Engineer: A phenylalanine on a target helix stands out at this site, with a leucine-bearing loop and a strand nearby. The target is the electron transport complex protein RnfG from Bacteroidales: MPEKKEITICLGSSCFARGNKKTLQVIQKFIQDHNLEQHVFFHGGHCFGHCEKAPILRINKRIYEQVDSLNVIDILSDEFEGYY

The starting minibinder, 88 residues long, is: SDSQEQFLLNTFGDNEEEFYEFAMDTMEEYAKEAGDGAKKLVAEIGDKIEKKLLDDHRDTVKIFVDFLNEVDDDNVEEALEAFAKKLN

The predicted pose of the binder on its target:
């Protein structure tokens, strides 16, 4: 059984209103389109002390910086290789 | 949608205070550049969200998700008005 992943997106109000809302929607669509619901716990969280490198996306212990709705697809495709 | 509602429930769980703070902060960010009318609506909605959360937490989350899906930089006041009406 493939590893279950915890995906955390930063919910700082400025990050959310200016971009992370769109990135969140892209992540949700990716999970749905590839039937990954049982392999993922997707939630918001606090900034991890890296506000100057925001937006931050964490998948398990891996931290991705300057994530947006365009580059997040490549991150997800790499992380979920072999899951679908 | 159900997945967006589930994301907020995963994030905040039963913590109504954290959800309230997030919802207020989000609306205030959108209202910053939308003028005094939008800022006044945010204050009105704050009172309504607080009361609605006590009545039906999950319904309040669903209504907020509708606002998130509707709002953009060019319709802030209109989206806030629709949100306020749904909270009645």
């Amino acid at each position: 059984m493939p590893e279950k992943k915890e995906i955390t997106i930063c919910l700082g109000s400025s990050c959310f209103a200016r971009g992370n809302k769109k990135t969140l929607q892209v992540i949700q669509k990716f999970i749905q389109d590839h039937n990954l619901e049982q392999h993922v716990f997707f939630h918001g969280g606090h900034c991890f002390g890296h506000c100057e490198k925001a937006p931050i996306l964490r998948i398990n212990k891996r931290i991705y910086e300057q994530v947006d709705s365009l580059n997040v697809i490549d991150i997800l495709s790499d992380e979920f290789e072999g899951y679908y | 949608s159900d997945s967006q509602e589930q994301f907020l429930l995963n994030t905040f769980g039963d913590n109504e205070e954290e959800f309230y703070e997030f919802a207020m902060d989000t609306m205030e960010e959108y209202a910053k550049e939308a003028g005094d009318g939008a800022k006044k609506l945010v204050a009105e909605i704050g009172d309504k969200i607080e009361k609605k959360l006590l009545d039906d937490h999950r319904d309040t989350v669903k209504i907020f998700v509708d606002f998130l899906n509707e709002v953009d930089d060019d319709n802030v006041e209109e989206a806030l008005e629709a949100f306020a009406k749904k909270l009645n």

How do they meet?

Analyst: All structures and outcomes here are computed predictions, and real binding may differ. The binder's first helix lies against the target's Leu11 and the strand from Phe41 to Gly44. Its second and fourth helices flank that phenylalanine, the target's Phe16.

Engineer: Each round alters the parent sequence, the best design so far. First come F22L and E29K. Binder Phe22 rests on target Leu11 and Phe16, and binder Glu29 on target Ser14 and Ala17. Where does the variant land?

Analyst: Below the parent, with no reliable predicted pose. Leucine may cover the hydrophobic patch less fully, and lysine puts positive charge near target Arg18. Either could be responsible.

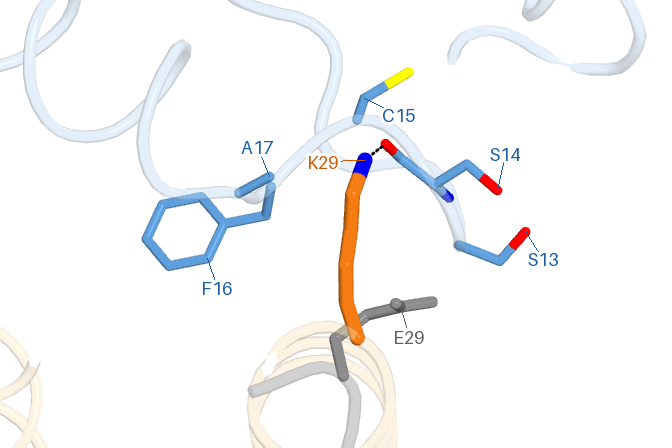
E29K beside target residues Ser13 through Ala17, with the old side chain gray, the new one orange and the target blue. Only one of the repeated predictions is pictured each time, with dashes for its possible hydrogen bonds; only those that persist from model to model count as bonds in the text.

Engineer: Would you expect N10Q with E29D to help? Binder Asn10 lies against target Phe41 and His43 and hydrogen-bonds to the Phe42 backbone, while Glu29 meets Ser14 and Ala17.

Analyst: No, they should hinder engagement, and the binder's placement becomes uncertain. Both changes keep the functional group but alter its reach, which may spoil a closely spaced contact.

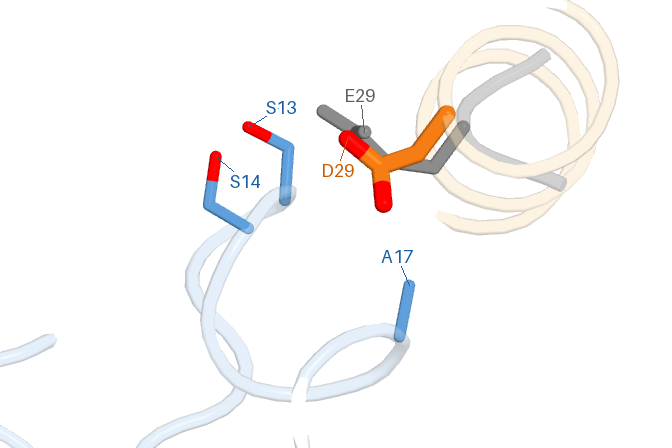
E29D with target Ser13, Ser14 and Ala17.

Engineer: Compare Q4H, F12I and D25T with the parent. Binder Gln4 grazes target Gln25 and Gln28, Phe12 touches target Leu11, and Asp25 touches target Ser13. Which binds more tightly?

Analyst: The parent, by a wide predicted margin. The variant finds no convincing pose. Losing an aromatic ring against Leu11 could matter, as could placing two beta-branched residues in helices.

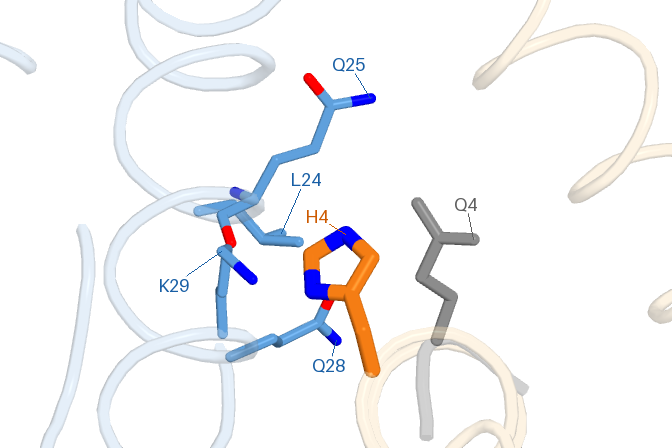
Q4H laid onto the parent's pose, with target Leu24, Gln25, Gln28 and Lys29.

Engineer: Does binding improve with Q4T, T11Q and E29H? Besides the Gln4 and Glu29 contacts just described, this involves binder Thr11, which sits on target Gly44 and hydrogen-bonds to its backbone.

Analyst: No, it is predicted to worsen. Gln11 keeps that bond and reaches target Leu11, Thr4 makes a backbone hydrogen bond with Gln28, and His29 meets Ser13 and Ser14. However, binder Phe7 loses target Ile9 and Gly44, and Asn10 loses Phe41, suggesting that the first helix sits less snugly on the strands.

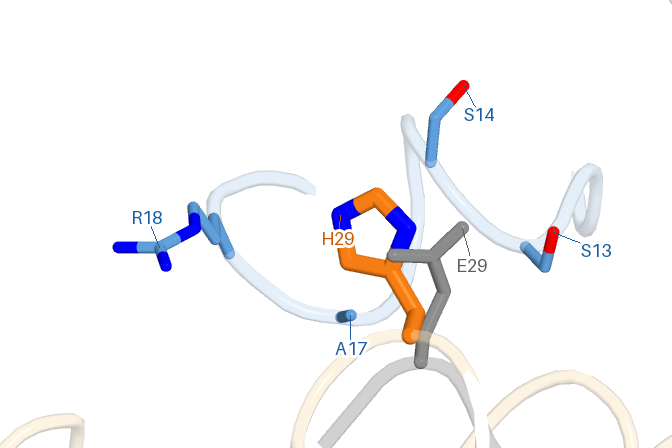
E29H with target Ser13, Ser14, Ala17 and Arg18.

Engineer: Where does Q4E with E29D land? Again, Gln4 brushes target Gln25 and Gln28, and Glu29 lies on Ser14 and Ala17.

Analyst: On par, in the prediction, so the parent stays. Glu4 remains peripheral. Asp29 forms a salt bridge with target Arg18 and Thr11 gains target Leu11, but binder Tyr30 loses its hydrogen bond to target Lys21, perhaps an even trade. Since aspartate is tolerated here, N10Q becomes the likelier culprit in round two.

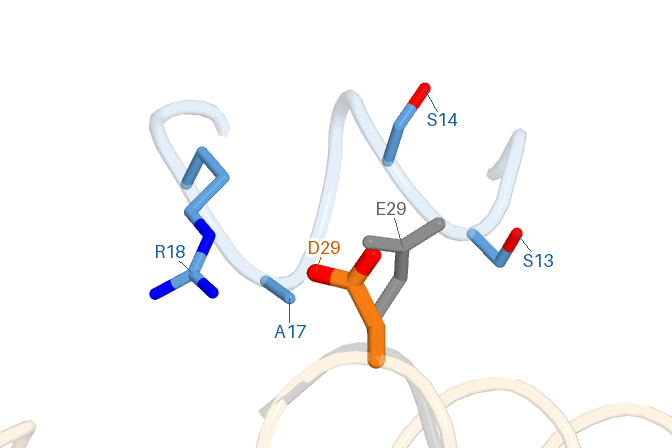
E29D with target Ser13, Ser14, Ala17 and Arg18.

Engineer: Would you expect Q4L and D25S to help? They replace the glutamine skimming target Gln25 and Gln28 and the aspartate against target Ser13.

Analyst: No, predicted engagement seems unaffected. Leu4 settles on target Leu24 and Thr11 again picks up Leu11, while Ser25 only grazes Ser13. Small hydrophobic gains may offset a small loss.

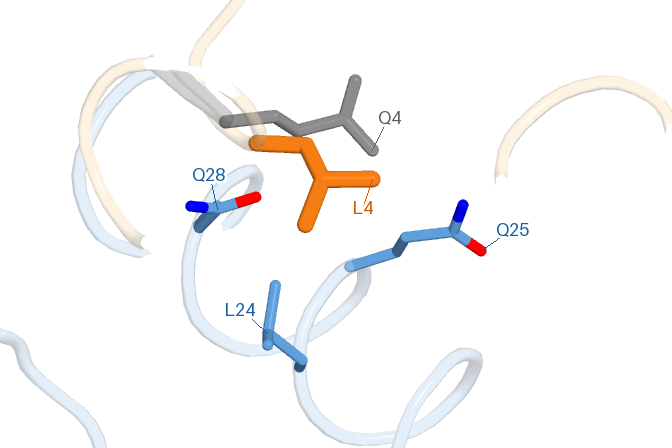
Q4L with target Leu24, Gln25 and Gln28.

Engineer: Now T11V and E29D, altering the threonine bonded to target Gly44 and the glutamate on Ser14 and Ala17. Which binds more tightly, variant or parent?

Analyst: The parent is predicted to, by far, and the variant has no dependable pose. Valine has threonine's shape without its hydroxyl, so it could leave the Gly44 backbone without a partner. With E29D tolerated in round five, T11V is the main suspect.

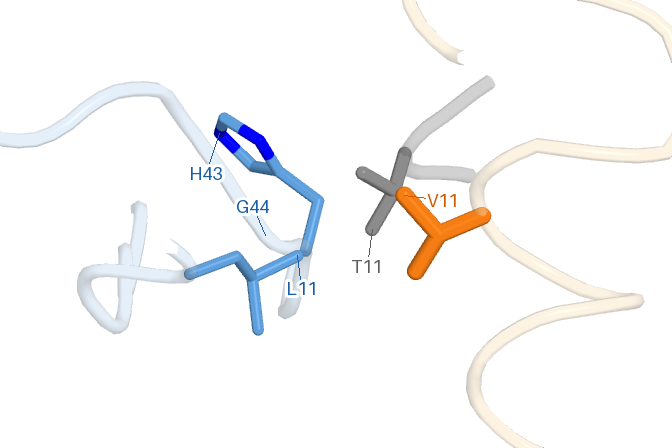
T11V with target Leu11, His43 and Gly44.

Engineer: Does binding improve with S3G, F22W and T26V? Binder Ser3 has a backbone hydrogen bond with target Gln28, Phe22 covers Leu11 and Phe16, and Thr26 touches Phe16.

Analyst: Yes, the prediction is far better, and this becomes the parent sequence. Gly3 keeps the Gln28 bond. Trp22 retains both hydrophobic contacts and adds a hydrogen bond to the Leu11 backbone, which its ring NH can donate and phenylalanine cannot. Val26 offers Phe16 a nonpolar surface and reaches Ser13.

Elsewhere, binder Gln4, Thr11 and Leu68 gain packing against target Leu24, Leu11 and Lys21 respectively, while Glu29 leaves Ala17. A better fit around Phe16 is plausible, though the three changes share the credit.

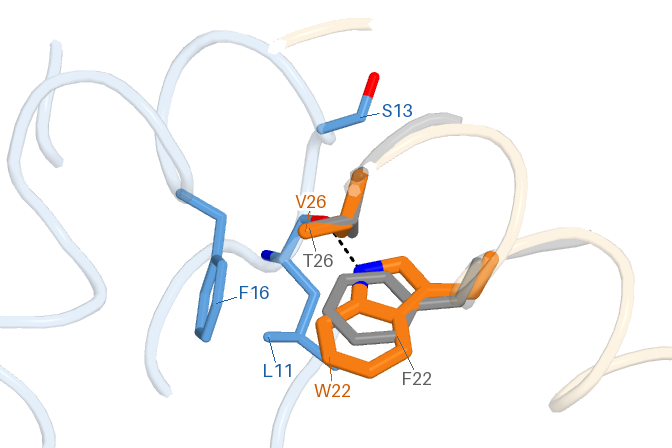
F22W and T26V with target Leu11, Ser13 and Phe16.

Engineer: Where do D25Y, E29P and L68I land? Binder Asp25 now just brushes target Ser13. Glu29 touches Ser13 and Ser14 and holds Arg18 through a salt bridge and a backbone hydrogen bond. Leu68 lies on Phe16 and Lys21, with a backbone hydrogen bond to the lysine.

Analyst: Far below the parent in predicted binding. Tyr25 packs against Ser13, but Pro29 makes no lasting contact, and Ile68 keeps Lys21 while losing Phe16. Binder Val26 and Tyr30 also lose target Ser13 and Ala17. Proline probably distorts the second helix, and isoleucine's branching may keep it from Phe16.

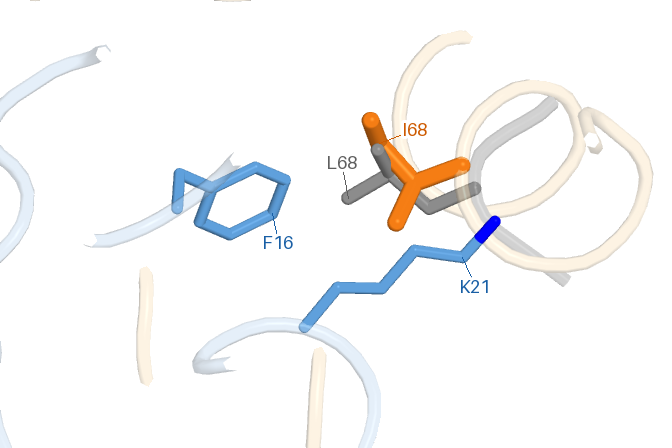
L68I with target Phe16 and Lys21.

Engineer: Would you expect F7W, T11Q and V71Q to help? Binder Phe7 nestles among target Ile9, Leu11, Leu24 and Phe42 through Gly44. Thr11 touches Leu11 and bonds to Gly44, and Val71 has a backbone hydrogen bond with Lys21.

Analyst: No, they should hinder engagement severely, and no trustworthy pose emerges. Tryptophan may be too large for so enclosed a pocket, although T11Q also featured in the weaker prediction of round four.

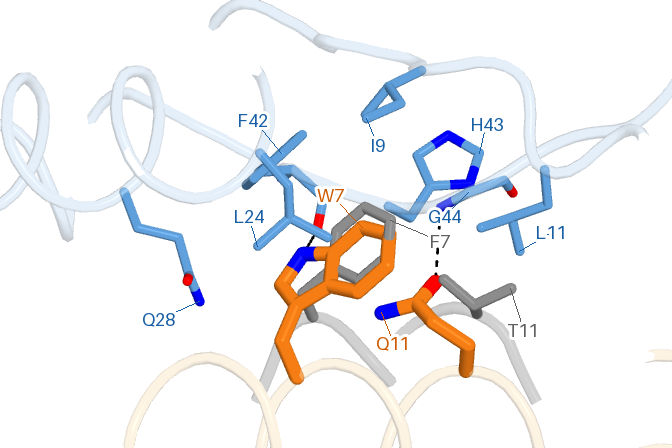
F7W and T11Q with target Ile9, Leu11, Leu24, Gln28, Phe42, His43 and Gly44.

Engineer: Compare E5Q, W22F and E29D with the parent. Binder Glu5 has no stable target contact, Trp22 covers Leu11 and Phe16 and bonds to the Leu11 backbone, and Glu29 engages Ser13, Ser14 and Arg18. Which binds more tightly?

Analyst: The parent, with a large predicted lead. Gln5 stays out of contact, and Phe22 keeps the packing without the hydrogen bond. Asp29 touches Ala17 and retains the backbone bond with Arg18, but not the salt bridge. Val26 loses Ser13, and new contacts from binder Asp25 to Ser13 and Tyr30 to the Ala17 backbone do not compensate. This supports a role for tryptophan without isolating it.

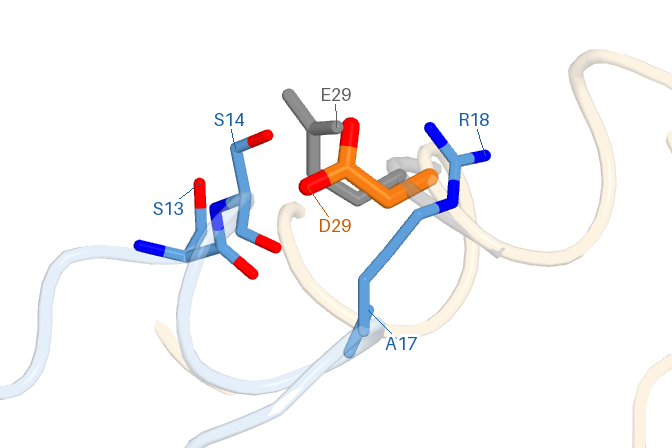
E29D with target Ser13, Ser14, Ala17 and Arg18.

Engineer: Does binding improve with L8F and E21T? Neither binder Leu8 nor binder Glu21 touches the target consistently.

Analyst: Yes, it is predicted to, and both changes enter the parent sequence. Phe8 lightly touches target Phe16 and Leu24, while Thr21 makes no steady contact. The ring may fill out the hydrophobic interface, but such faint contacts explain little.

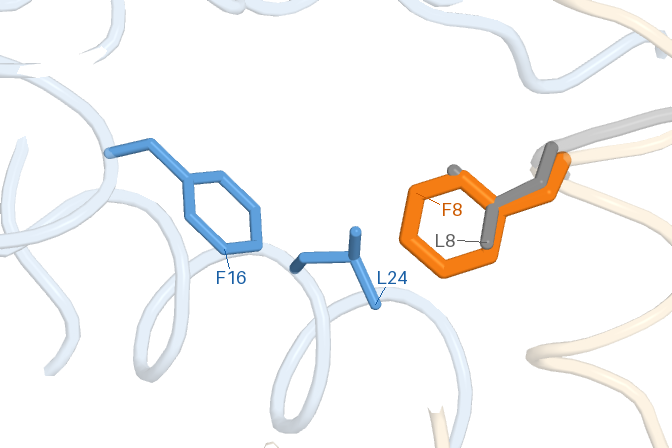
L8F with target Phe16 and Leu24.

Engineer: Where do Q4E, F64Y and E81K land? Binder Gln4 rests on target Leu24, while Phe64 and Glu81 have no lasting target contacts.

Analyst: Level with the parent in the prediction, so none is kept. Glu4 skims target Leu24, Gln25 and Gln28, and the other two remain out of contact. Position 4 again looks tolerant.

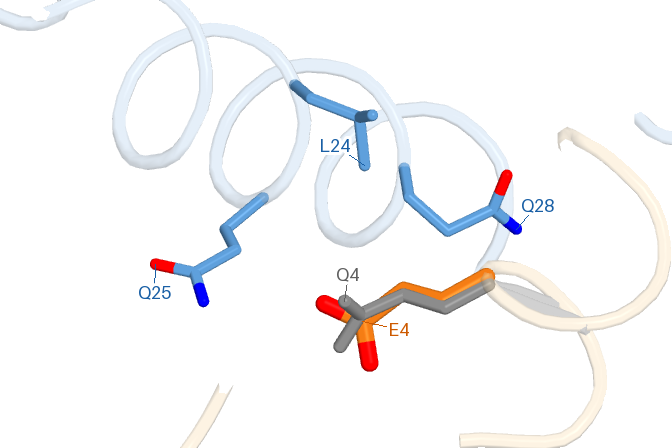
Q4E with target Leu24, Gln25 and Gln28.

Engineer: Would you expect E28K, A84L and K86A to help? None of those binder residues engages the target steadily.

Analyst: No, predicted engagement is essentially unchanged. The replacements also stay off the interface, which probably explains why even a charge reversal is tolerated.

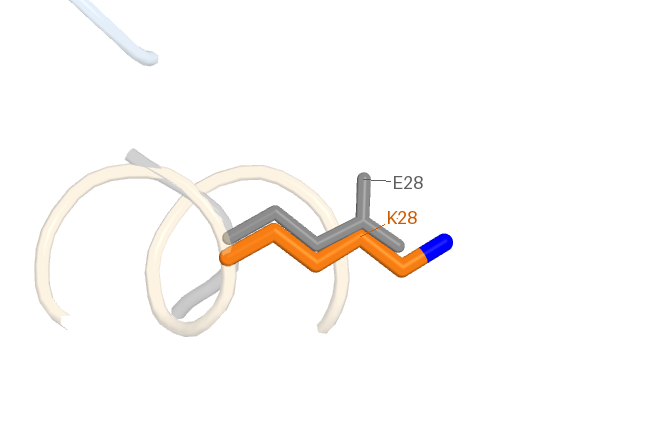
E28K, with no target residue close enough to draw.

Engineer: Compare A43E, D55E and I63L with the parent. These binder positions, in the third and fourth helices, also lack steady target contacts. Which binds more tightly?

Analyst: Neither; the predictions look equivalent. No new contact forms, and these helix-compatible changes presumably preserve the fold.

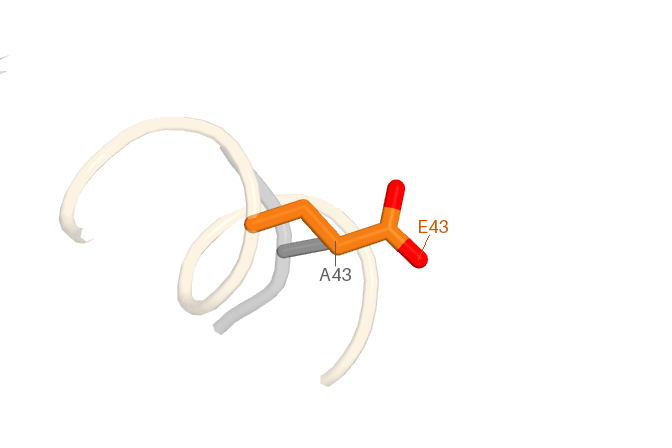
A43E, with no target residue near enough to show.

Engineer: Does binding improve with Q4R, F8V and E18R? Binder Gln4 lies on target Leu24, Phe8 brushes Phe16 and Leu24, and Glu18 has no regular contact.

Analyst: No, the prediction is much worse. Arg4 still meets Leu24 and Gly3 gains a backbone bond with Gln28, but neither Val8 nor the binder's new Arg18 holds the target. Binder Leu68 loses packing on target Lys21, and binder Asn69 its hydrogen bond to target Gln25. Valine may leave a gap, and added positive charge may suit this lysine-rich target helix poorly.

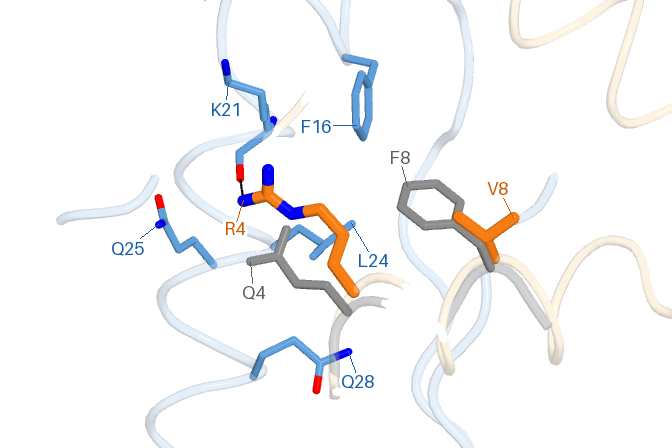
Q4R and F8V with target Phe16, Lys21, Leu24, Gln25 and Gln28.

Engineer: Where do N10H, L68M and V71G land? Binder Asn10 touches target Phe41 and His43 and bonds to Phe42. Leu68 covers Phe16 and Lys21, and both it and Val71 make backbone hydrogen bonds with Lys21.

Analyst: Far below the parent in predicted binding. Those hydrogen bonds survive and Met68 keeps its packing, but His10 loses target His43 and Tyr30 loses Ala17. Glycine might loosen the binder's loop; the contacts alone hardly explain so large a drop.

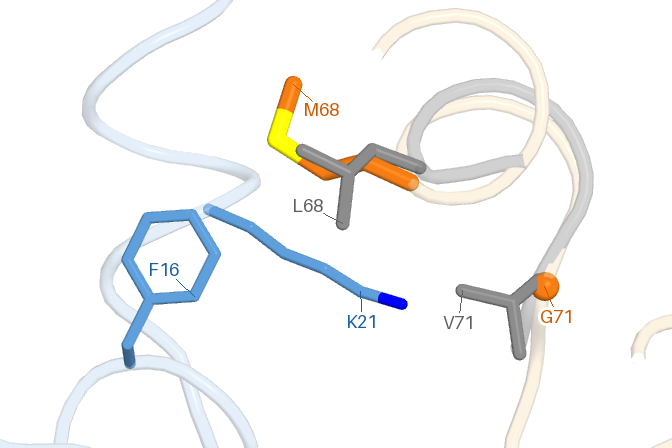
L68M and V71G with target Phe16 and Lys21.

Engineer: Which design is best overall?

Analyst: The one from round twelve, carrying S3G, L8F, E21T, F22W and T26V. It has a confidently modelled interface and is predicted to bind far better than the start: SDGQEQFFLNTFGDNEEEFYTWAMDVMEEYAKEAGDGAKKLVAEIGDKIEKKLLDDHRDTVKIFVDFLNEVDDDNVEEALEAFAKKLN

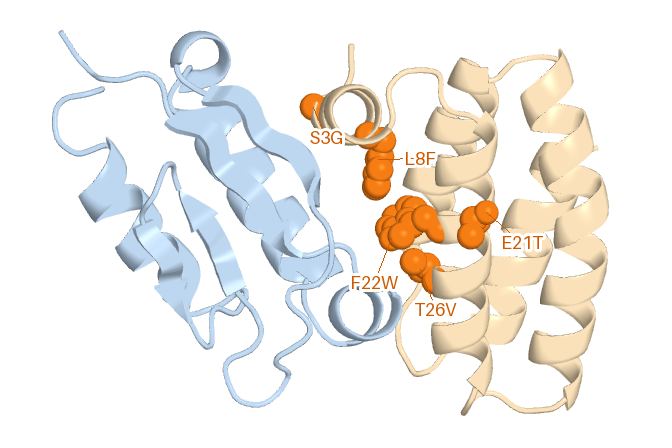
The final complex, with the target pale blue, the binder pale orange and side chains that differ from the start as orange spheres.

Engineer: What does this target want from a binder?

Analyst: The predictions favor hydrophobic cover over target Leu11 and Phe16, from binder Phe12, Trp22, Val26 and Leu68, with Phe8 at the margin and tryptophan also bonding to the target backbone. Along the target strand, they favor Phe7 in the pocket and short polar side chains, Asn10 and Thr11, bonded to the Phe42 and Gly44 backbone. At the rim, binder Glu29 and Asp73 engage target Arg18, the latter by a salt bridge, while Leu68 and Val71 hold Lys21 and Asn69 holds Gln25.

Because changes come in groups, the cautions are inferences. The predictions argue against enlarging binder positions 7 or 10, replacing Thr11, shrinking the aromatics at 8, 12 or 22, and putting lysine or proline at 29. Position 4 accepts glutamate or leucine, and the changes confined to positions off the interface in rounds fourteen and fifteen bring no predicted gain.